Researcher: The target is a DUF2922 domain-containing protein from Sporolactobacillus, possibly just one domain of it, and the binder is a nanobody.

Target sequence: MKRLNLVFLNQQGKSVTLTLNDPVEPADPAAIKAAMAEIVTQNVFISTGGELTQAKSARISENITTPISIA

Starting nanobody: QVQLVETGGGLVQPGGSLRLSCTASGFTVSTRNMTWYRQAPGKQRELVAVIIFYGTPANYTDSVRGRFTISRDNTKNMVYLQMNSLKPEDTAVYYCNVLSSDSWGQGTQVTVSS

Co-folded model of the target and the binder:
């Protein structure tokens, strides 16, 4: 399962990560940057550590789990 | 040509439920931050809910948190607002939009009255 991690900075300069499951691929960097900017500009996500003030980075990560049978 | 059409409004008693639908054309809802706004008579339009692009994370204004749920169906290119435990103060015209857009549709009237 792939995840899109959106990293923002809040009013205290700390990183805040929003994690999205099953991102549309291939990723469009310009579209992601614009959508993150909308989140910051419109102030629609308010964390307990303050408002999000900057889009910092975005990345796709994937966890691979291989089951080992013990039956 | 971007177009958003809101449906599902109506008259409901306090404590009741409604599901609003938003049909999008001219763009794909999964790639945009999608919103519901509402405007009561004599008041400014206010954000009700937002759902983040590519996913299910959502945020809500405090007055509806726990009662309203925004969602989307990417296969039908639609956005929904499930409204539960409705109160008279929820009476408004509800609008669906892309976050930061200035272009508004007709909206759908929700009236909560005993």
């Amino acid at each position: 399962m792939k995840r899109l991690n959106l990293v923002f900075l809040n009013q205290q300069g700390k990183s805040v990560t929003l994690t999205l499951n099953d991102p549309v691929e291939p990723a469009d960097p310009a579209a992601i940057k614009a959508a993150m900017a909308e989140i910051v500009t419109q102030n629609v996500f308010i964390s307990t550590g303050g408002e999000l003030t900057q889009a910092k980075s975005a990345r796709i990560s994937e966890n691979i789990t291989t089951p080992i049978s013990i039956a | 040509q971007v177009q958003l059409v809101e449906t599902g409004g109506g008259l409901v008693q306090p404590g009741g439920s409604l599901r609003l639908s938003c049909t999008a054309s001219g763009f794909t809802v999964s790639t945009r931050n999608m919103t519901w706004y509402r405007q009561a008579p004599g008041k400014q339009r206010e954000l009700v809910a937002v759902i983040i692009f590519y996913g299910t994370p959502a945020n809500y204004t405090d007055s509806v948190r726990g009662r309203f749920t925004i969602s989307r169906d990417n296969t039908k290119n639609m956005v929904y607002l499930q409204m539960n435990s409705l109160k008279p103060e929820d009476t408004a015209v509800y609008y669906c939009n892309v976050l930061s857009s200035d272009s508004w549709g007709q909206g759908t009237q929700v009236t909560v009255s005993s």

What is the site like?

Modeller: All structures and outcomes here are computed, with no lab measurement behind them. Numbering runs sequentially along each chain, without an antibody scheme. The target site combines strand residues such as L4, L6 and L20, helical residues from I32 to Q42, and loops around V24 and V44. The nanobody's CDR2 covers much of the hydrophobic surface, while CDR1 and CDR3 meet the target's acidic E38.

Researcher: In CDR2, P57 rests against target L20. What does P57->E do to complex formation?

Modeller: It is predicted to leave it about unchanged. Glutamate only grazes target T19 and L20, while contacts appear elsewhere with target L18, M36 and Q42. Proline's packing seems dispensable. The starting design remains the template, the best design so far, on which each variant is built.

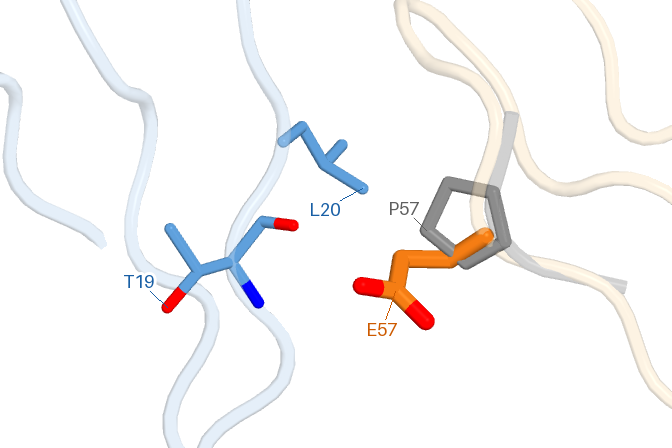
P57->E beside target T19 and L20, with the old side chain gray, the new one orange and target residues blue. Each close-up shows one of several predicted models, with close polar atoms joined by dashes; the text follows the consensus of the predictions, so the two can differ.

Researcher: F53 in CDR2 lies against target L6, I32 and A35. Does F53->Y improve, impair or maintain binding?

Modeller: It is expected to impair binding. No reliable pose emerges, but the added hydroxyl may be costly to bury among nonpolar side chains.

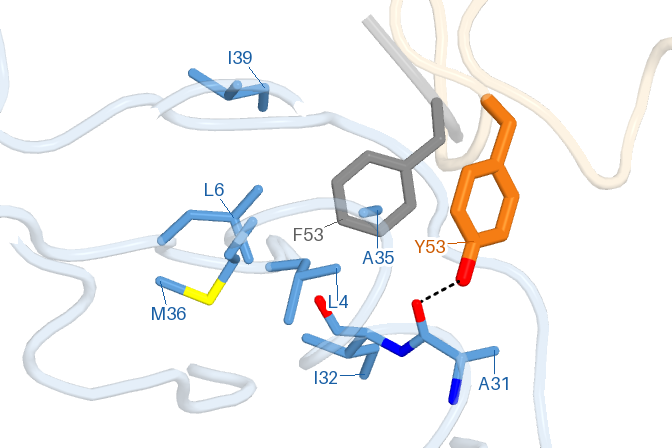
F53->Y among target L6, I32, A35 and their neighbours.

Researcher: N33 in CDR1 hydrogen-bonds to target E38 and the A35 backbone and touches I39. Binder Y54 contacts target L4 and V24. What is expected of N33->S with Y54->I?

Modeller: Predicted binding is impaired relative to the template, and the pose is uncertain. Serine may fall short of asparagine's partners, or the aromatic ring may be missed; the effects cannot be separated.

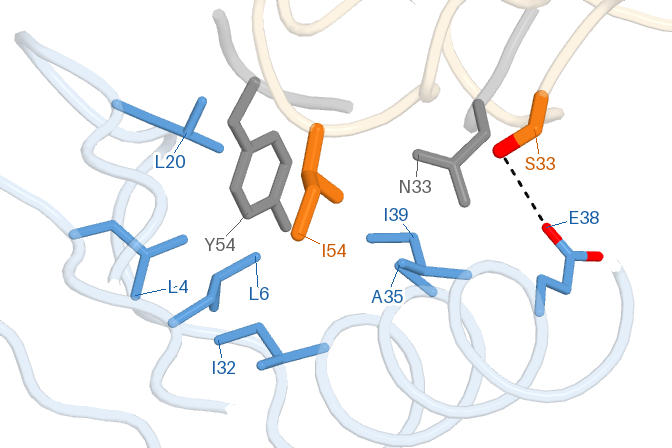
N33->S and Y54->I with target L4, L20, A35, E38 and I39.

Researcher: L99 in CDR3 sits against target E38, Q42 and V44. True or false: the L99->Y variant and the template are predicted to bind about equally?

Modeller: False; the variant is predicted to bind worse. Its contacts are unresolved, though tyrosine may fit poorly where leucine lies between the target's helix and loop.

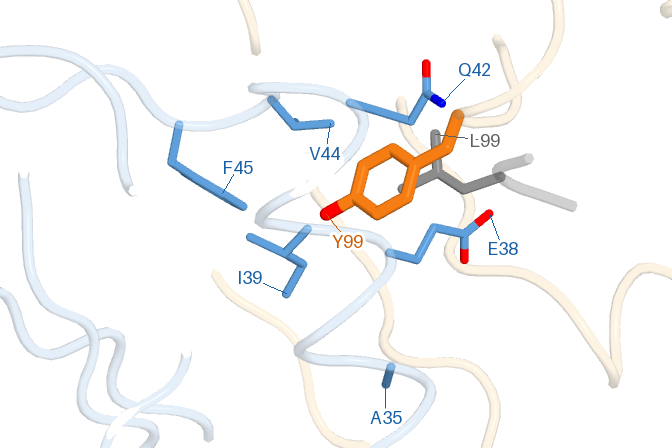
L99->Y near target E38, Q42 and V44.

Researcher: N33->R replaces a hydrogen-bond partner of target A35 and E38, and F53->S replaces the ring on target L6, I32 and A35. Is this double variant modelled to bind more tightly?

Modeller: No, modelled binding is weaker, with no dependable pose. Serine probably leaves hydrophobic surface uncovered, and arginine may crowd the helix. Either could be responsible.

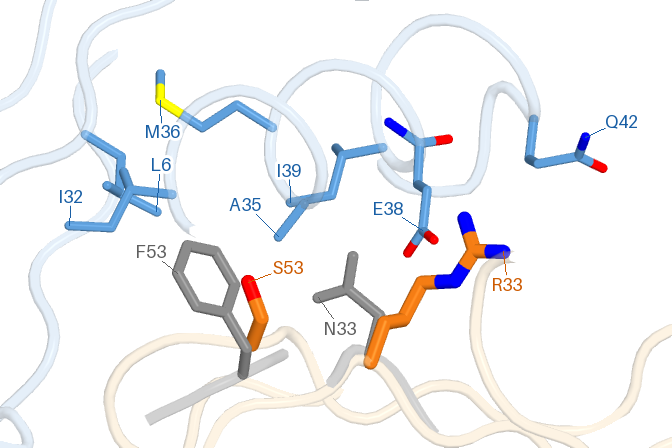
N33->R and F53->S, laid onto the template's pose, with target L6, I32, A35 and E38.

Researcher: Back at P57, which touches target L20, how does P57->I affect complex formation?

Modeller: Complex formation is predicted to be favoured. Isoleucine keeps target L20 and also reaches L18 and F45, so a branched hydrocarbon seems to cover this patch better than proline or glutamate. This variant becomes the template.

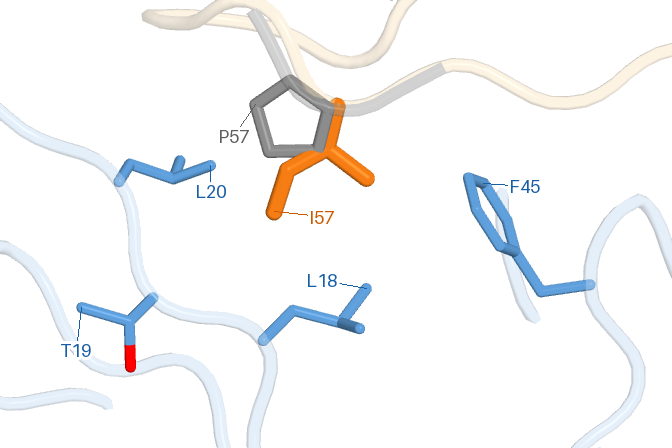
P57->I with target L18, T19, L20 and F45.

Researcher: S30 in CDR1 only brushes target V24, while I52 in CDR2 contacts target L20, I39 and F45. Does S30->R with I52->L improve, impair or maintain binding?

Modeller: The pair is predicted to improve it. R30 forms a salt bridge with target D22, hydrogen-bonds to the D22 and P23 backbones and lies along V24. L52 keeps isoleucine's partners. Binder F53 also gains target L4, and Y54 makes a backbone-to-backbone hydrogen bond with target N21. Arginine's reach and charge plausibly suit this loop, but neither mutation is tested alone. Both carry forward.

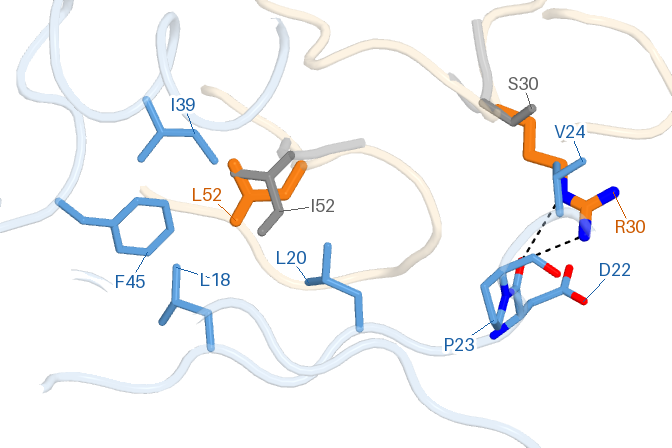
S30->R and I52->L with target L20, D22, P23, V24, I39 and F45.

Researcher: T31 in CDR1 makes only glancing contact with target V24. What is the expected outcome of T31->L?

Modeller: Predicted binding is comparable to the template's. Leucine settles against target V24, but the hydrogen bonds from R30 to target P23 and from Y54 to target N21 disappear. Gain and loss may cancel, and the template stays.

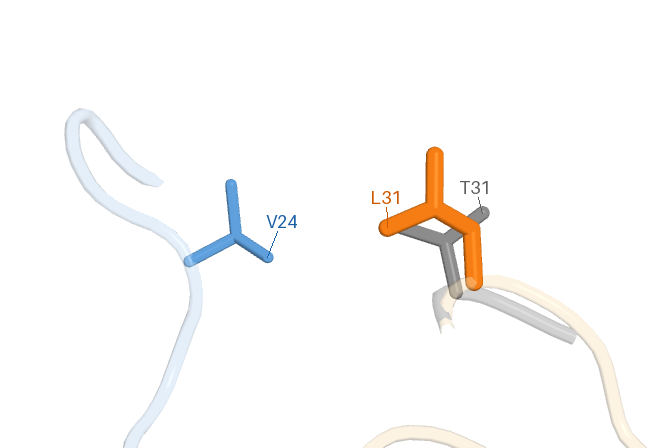
T31->L beside target V24.

Researcher: Binder R32 forms a salt bridge with target E38, and L99 meets target E38, Q42 and V44. True or false: R32->F with L99->M leaves predicted binding about equal?

Modeller: False; it is predicted to be far worse, and the variant cannot be placed reliably. Phenylalanine cannot keep the charge pair, which is a plausible cause, although methionine may contribute.

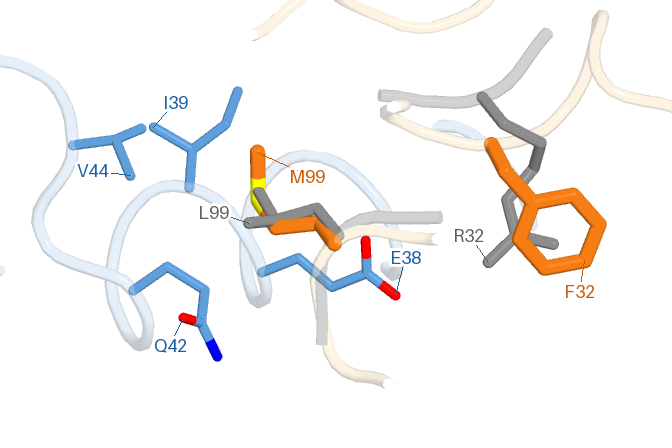
R32->F and L99->M with target E38, I39, Q42 and V44.

Researcher: T31 skims target V24, and T56 in CDR2 has no steady target contact. Is the variant with T31->S and T56->D expected to bind more tightly?

Modeller: Yes, it is predicted to bind more tightly. S31 still only skims target V24 and D56 finds no steady partner, so their own contacts do not explain it. Target D22 gains a backbone-to-backbone hydrogen bond with binder Y54 and a hydrogen bond from framework N74, suggesting an indirect adjustment. Both mutations join the template.

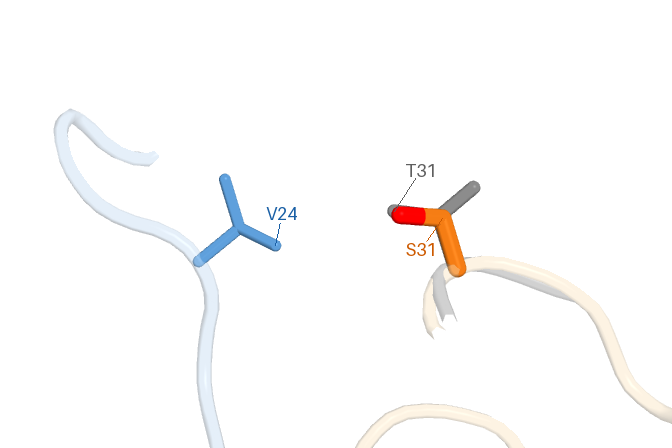
T31->S beside target V24.

Researcher: S100 in CDR3 nestles against target E38 and Q42 and hydrogen-bonds to the latter. What does S100->K do to complex formation?

Modeller: It is predicted to be strongly disfavoured, with no trustworthy pose. Although lysine might seem to complement the glutamate, this spot probably has room only for a small side chain.

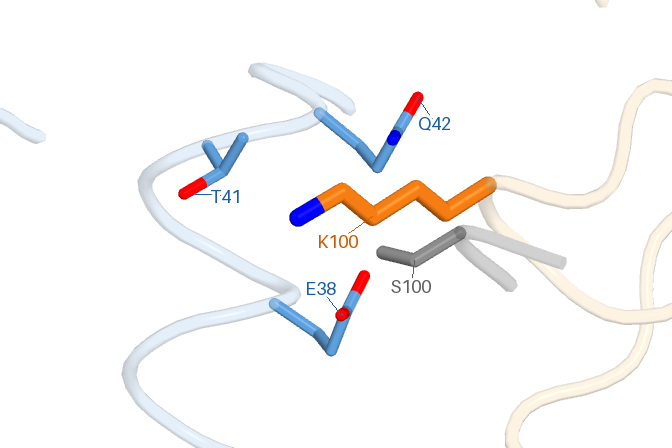
S100->K with target E38, T41 and Q42.

Researcher: L52 touches target L20, I39 and F45. Y54 now lies against target L4, L20 and D22 through V24, with backbone bonds to N21 and D22. Does L52->W with Y54->W improve, impair or maintain binding?

Modeller: It is expected to impair binding severely. The geometry is uncertain, but one or both bulky indole rings may overfill closely fitted spaces.

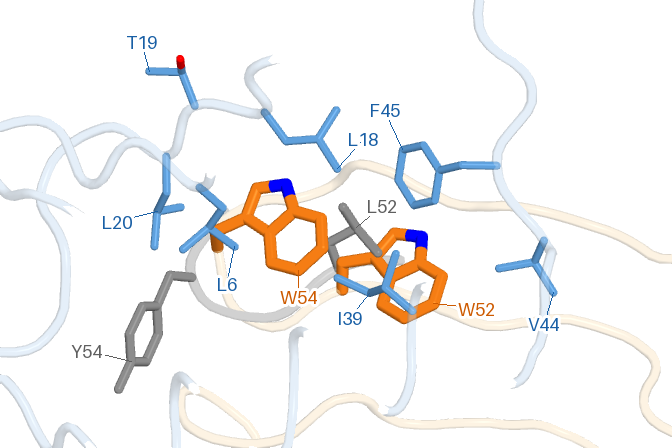
L52->W and Y54->W with target L6, L18, L20, I39 and F45.

Researcher: I57 covers target L18, L20 and F45, and L99 contacts target E38, Q42 and V44. How should I57->T with L99->H compare with the template?

Modeller: Computed binding is greatly impaired. T57 loses target L18, and H99 retains only target E38. R30 loses its salt bridge and its bond to target P23, and N33 leaves target I39. New contacts from binder L47 and V50 apparently cannot compensate. Both mutations put polar groups into hydrophobic packing, which may unsettle the wider interface.

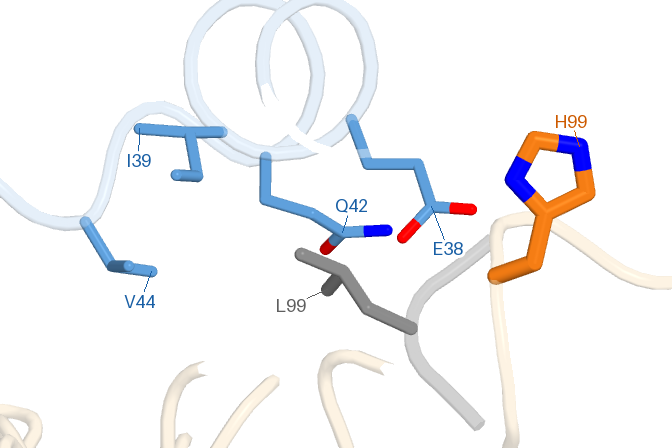
L99->H with target E38, I39, Q42 and V44.

Researcher: Y54 spans target L4, L20 and the loop from N21 to V24. Is the Y54->N variant predicted to bind more tightly?

Modeller: No, predicted binding is weaker. Asparagine touches target P23 and hydrogen-bonds to the V24 backbone, but tyrosine's other contacts go, as do the bonds from R30 to target P23 and from N74 to target D22. The ring's broad packing probably helps align the two loops.

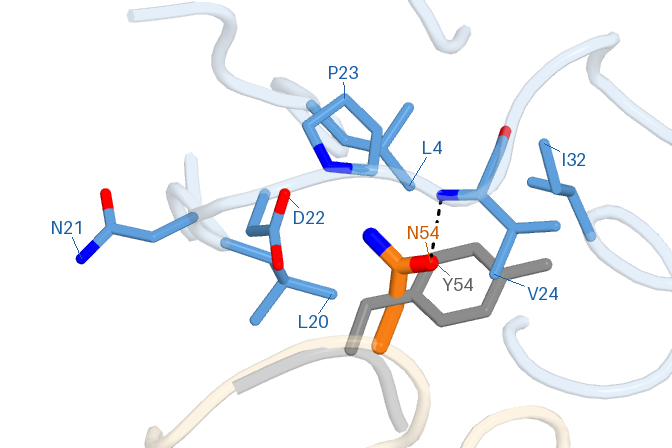
Y54->N with target L4, L20 and N21 through V24.

Researcher: R32 pairs with target E38, and Y54 lines that same target loop. True or false: the variant with R32->H and Y54->R is modelled to bind about as well as the template?

Modeller: False; modelled binding is much worse, without a credible pose. Histidine is shorter than arginine and mostly neutral, so the salt bridge probably fails, and R54 may not reproduce tyrosine's packing.

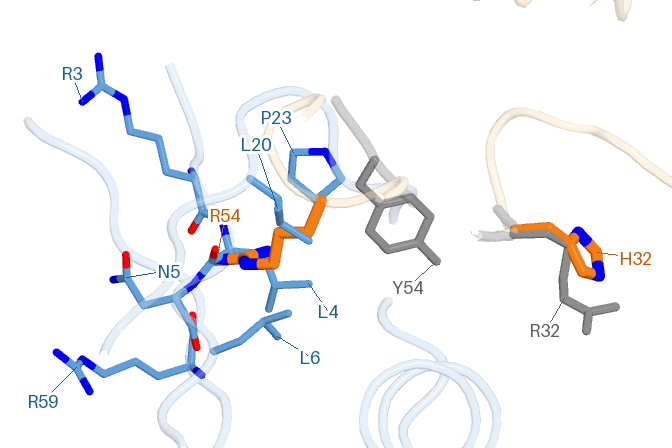
R32->H and Y54->R, laid onto the template's pose, with target L4, L6, L20 and P23.

Researcher: N33 bonds to target A35 and E38, and V50 in CDR2 touches target V44. Does N33->T with V50->S improve, impair or maintain binding?

Modeller: The prediction is a large impairment, with the contacts left undetermined. Threonine lacks asparagine's amide, and serine offers less nonpolar surface than valine; either loss could matter.

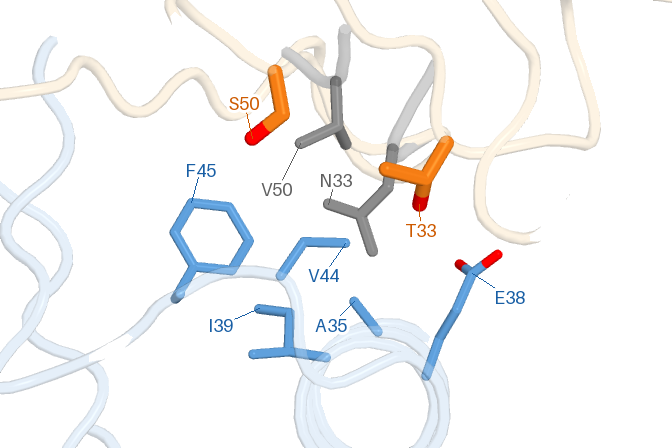
N33->T and V50->S with target A35, E38, I39 and V44.

Researcher: L52 sits among target L20, I39 and F45. How does L52->S alone affect complex formation?

Modeller: Complex formation is predicted to be heavily disfavoured. No pose is convincing, but a small polar residue would likely leave a gap in the hydrophobic centre of the interface.

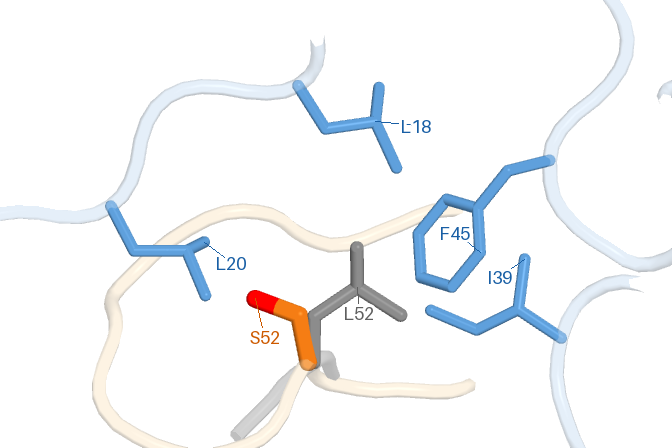
L52->S with target L18, L20, I39 and F45.

Researcher: A58 in CDR2 hardly reaches target F45, while S100 contacts target E38 and Q42. Does A58->V with S100->Y improve, impair or maintain binding?

Modeller: It is expected to impair binding greatly, and the arrangement is unclear. Crowding at binder position 100 would agree with the lysine result, though valine's part is unknown.

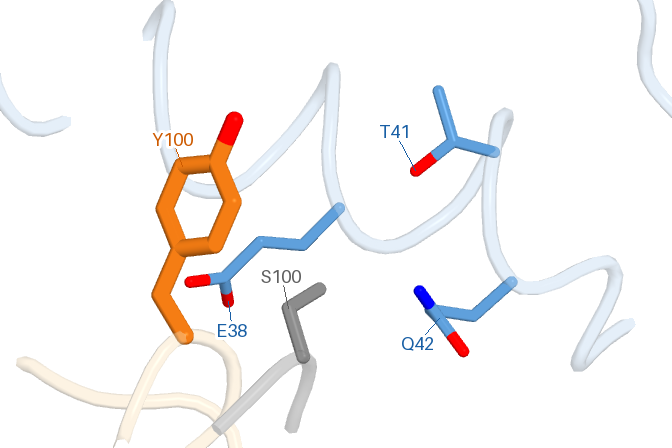
S100->Y, laid onto the template's pose, with target E38, T41 and Q42.

Researcher: Y54 rests on target L4, L20 and the adjoining loop, and L99 on target E38, Q42 and V44. What is expected of Y54->K with L99->Y?

Modeller: Predicted binding falls far below the template's, with no settled pose. L99->Y is already unfavourable alone in the starting design, and losing the ring at position 54 probably adds to the cost.

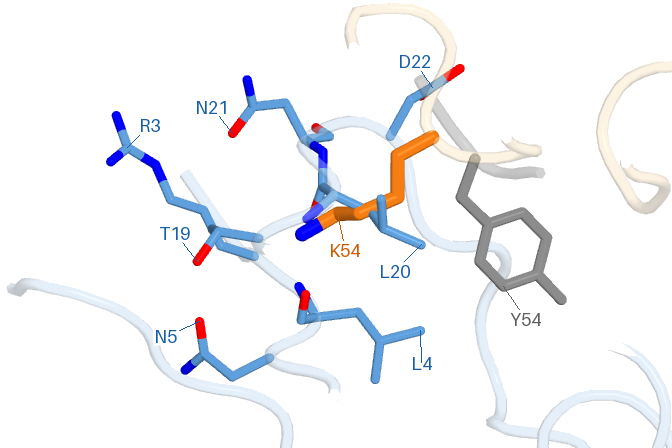
Y54->K, laid onto the template's pose, with target L4, L20, N21 and D22.

Researcher: Which design comes out best overall?

Modeller: The one carrying S30->R, T31->S, I52->L, T56->D and P57->I. It is predicted to bind far better than the start, and its interface is modelled with confidence.

Final nanobody: QVQLVETGGGLVQPGGSLRLSCTASGFTVRSRNMTWYRQAPGKQRELVAVILFYGDIANYTDSVRGRFTISRDNTKNMVYLQMNSLKPEDTAVYYCNVLSSDSWGQGTQVTVSS

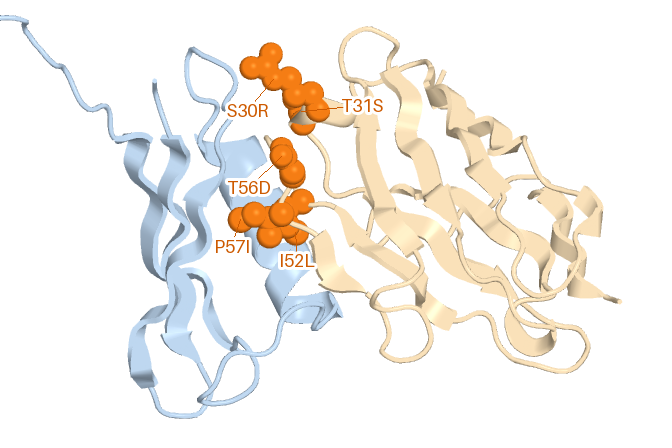
The whole final complex, with the target pale blue, the binder pale orange and side chains that differ from the start as orange spheres.

Researcher: What does this target want from a binder?

Modeller: The predictions favour a closely fitted, hydrophobic CDR2. Binder L52 and I57 supply branched aliphatic side chains around target L20 and F45, F53 puts a nonpolar ring between the target's strands and helix, and Y54 combines aromatic packing with backbone bonds to target N21 and D22. Binder V50 and L99 cover target V44, whose backbone bonds to binder N59.

Around that core, they favour partners for the target's acids: R32 and N33 for target E38, and R30 and N74 for target D22. Small, polar S100 suits target Q42. The benefits of R30 with L52, and of S31 with D56, are seen only as pairs.

The predictions argue against a hydroxyl on the F53 ring, serine at binder position 52, asparagine at 54, tyrosine at 99 and a long side chain at 100. Replacing R32 or N33 also looks risky, though that evidence comes only from double mutations.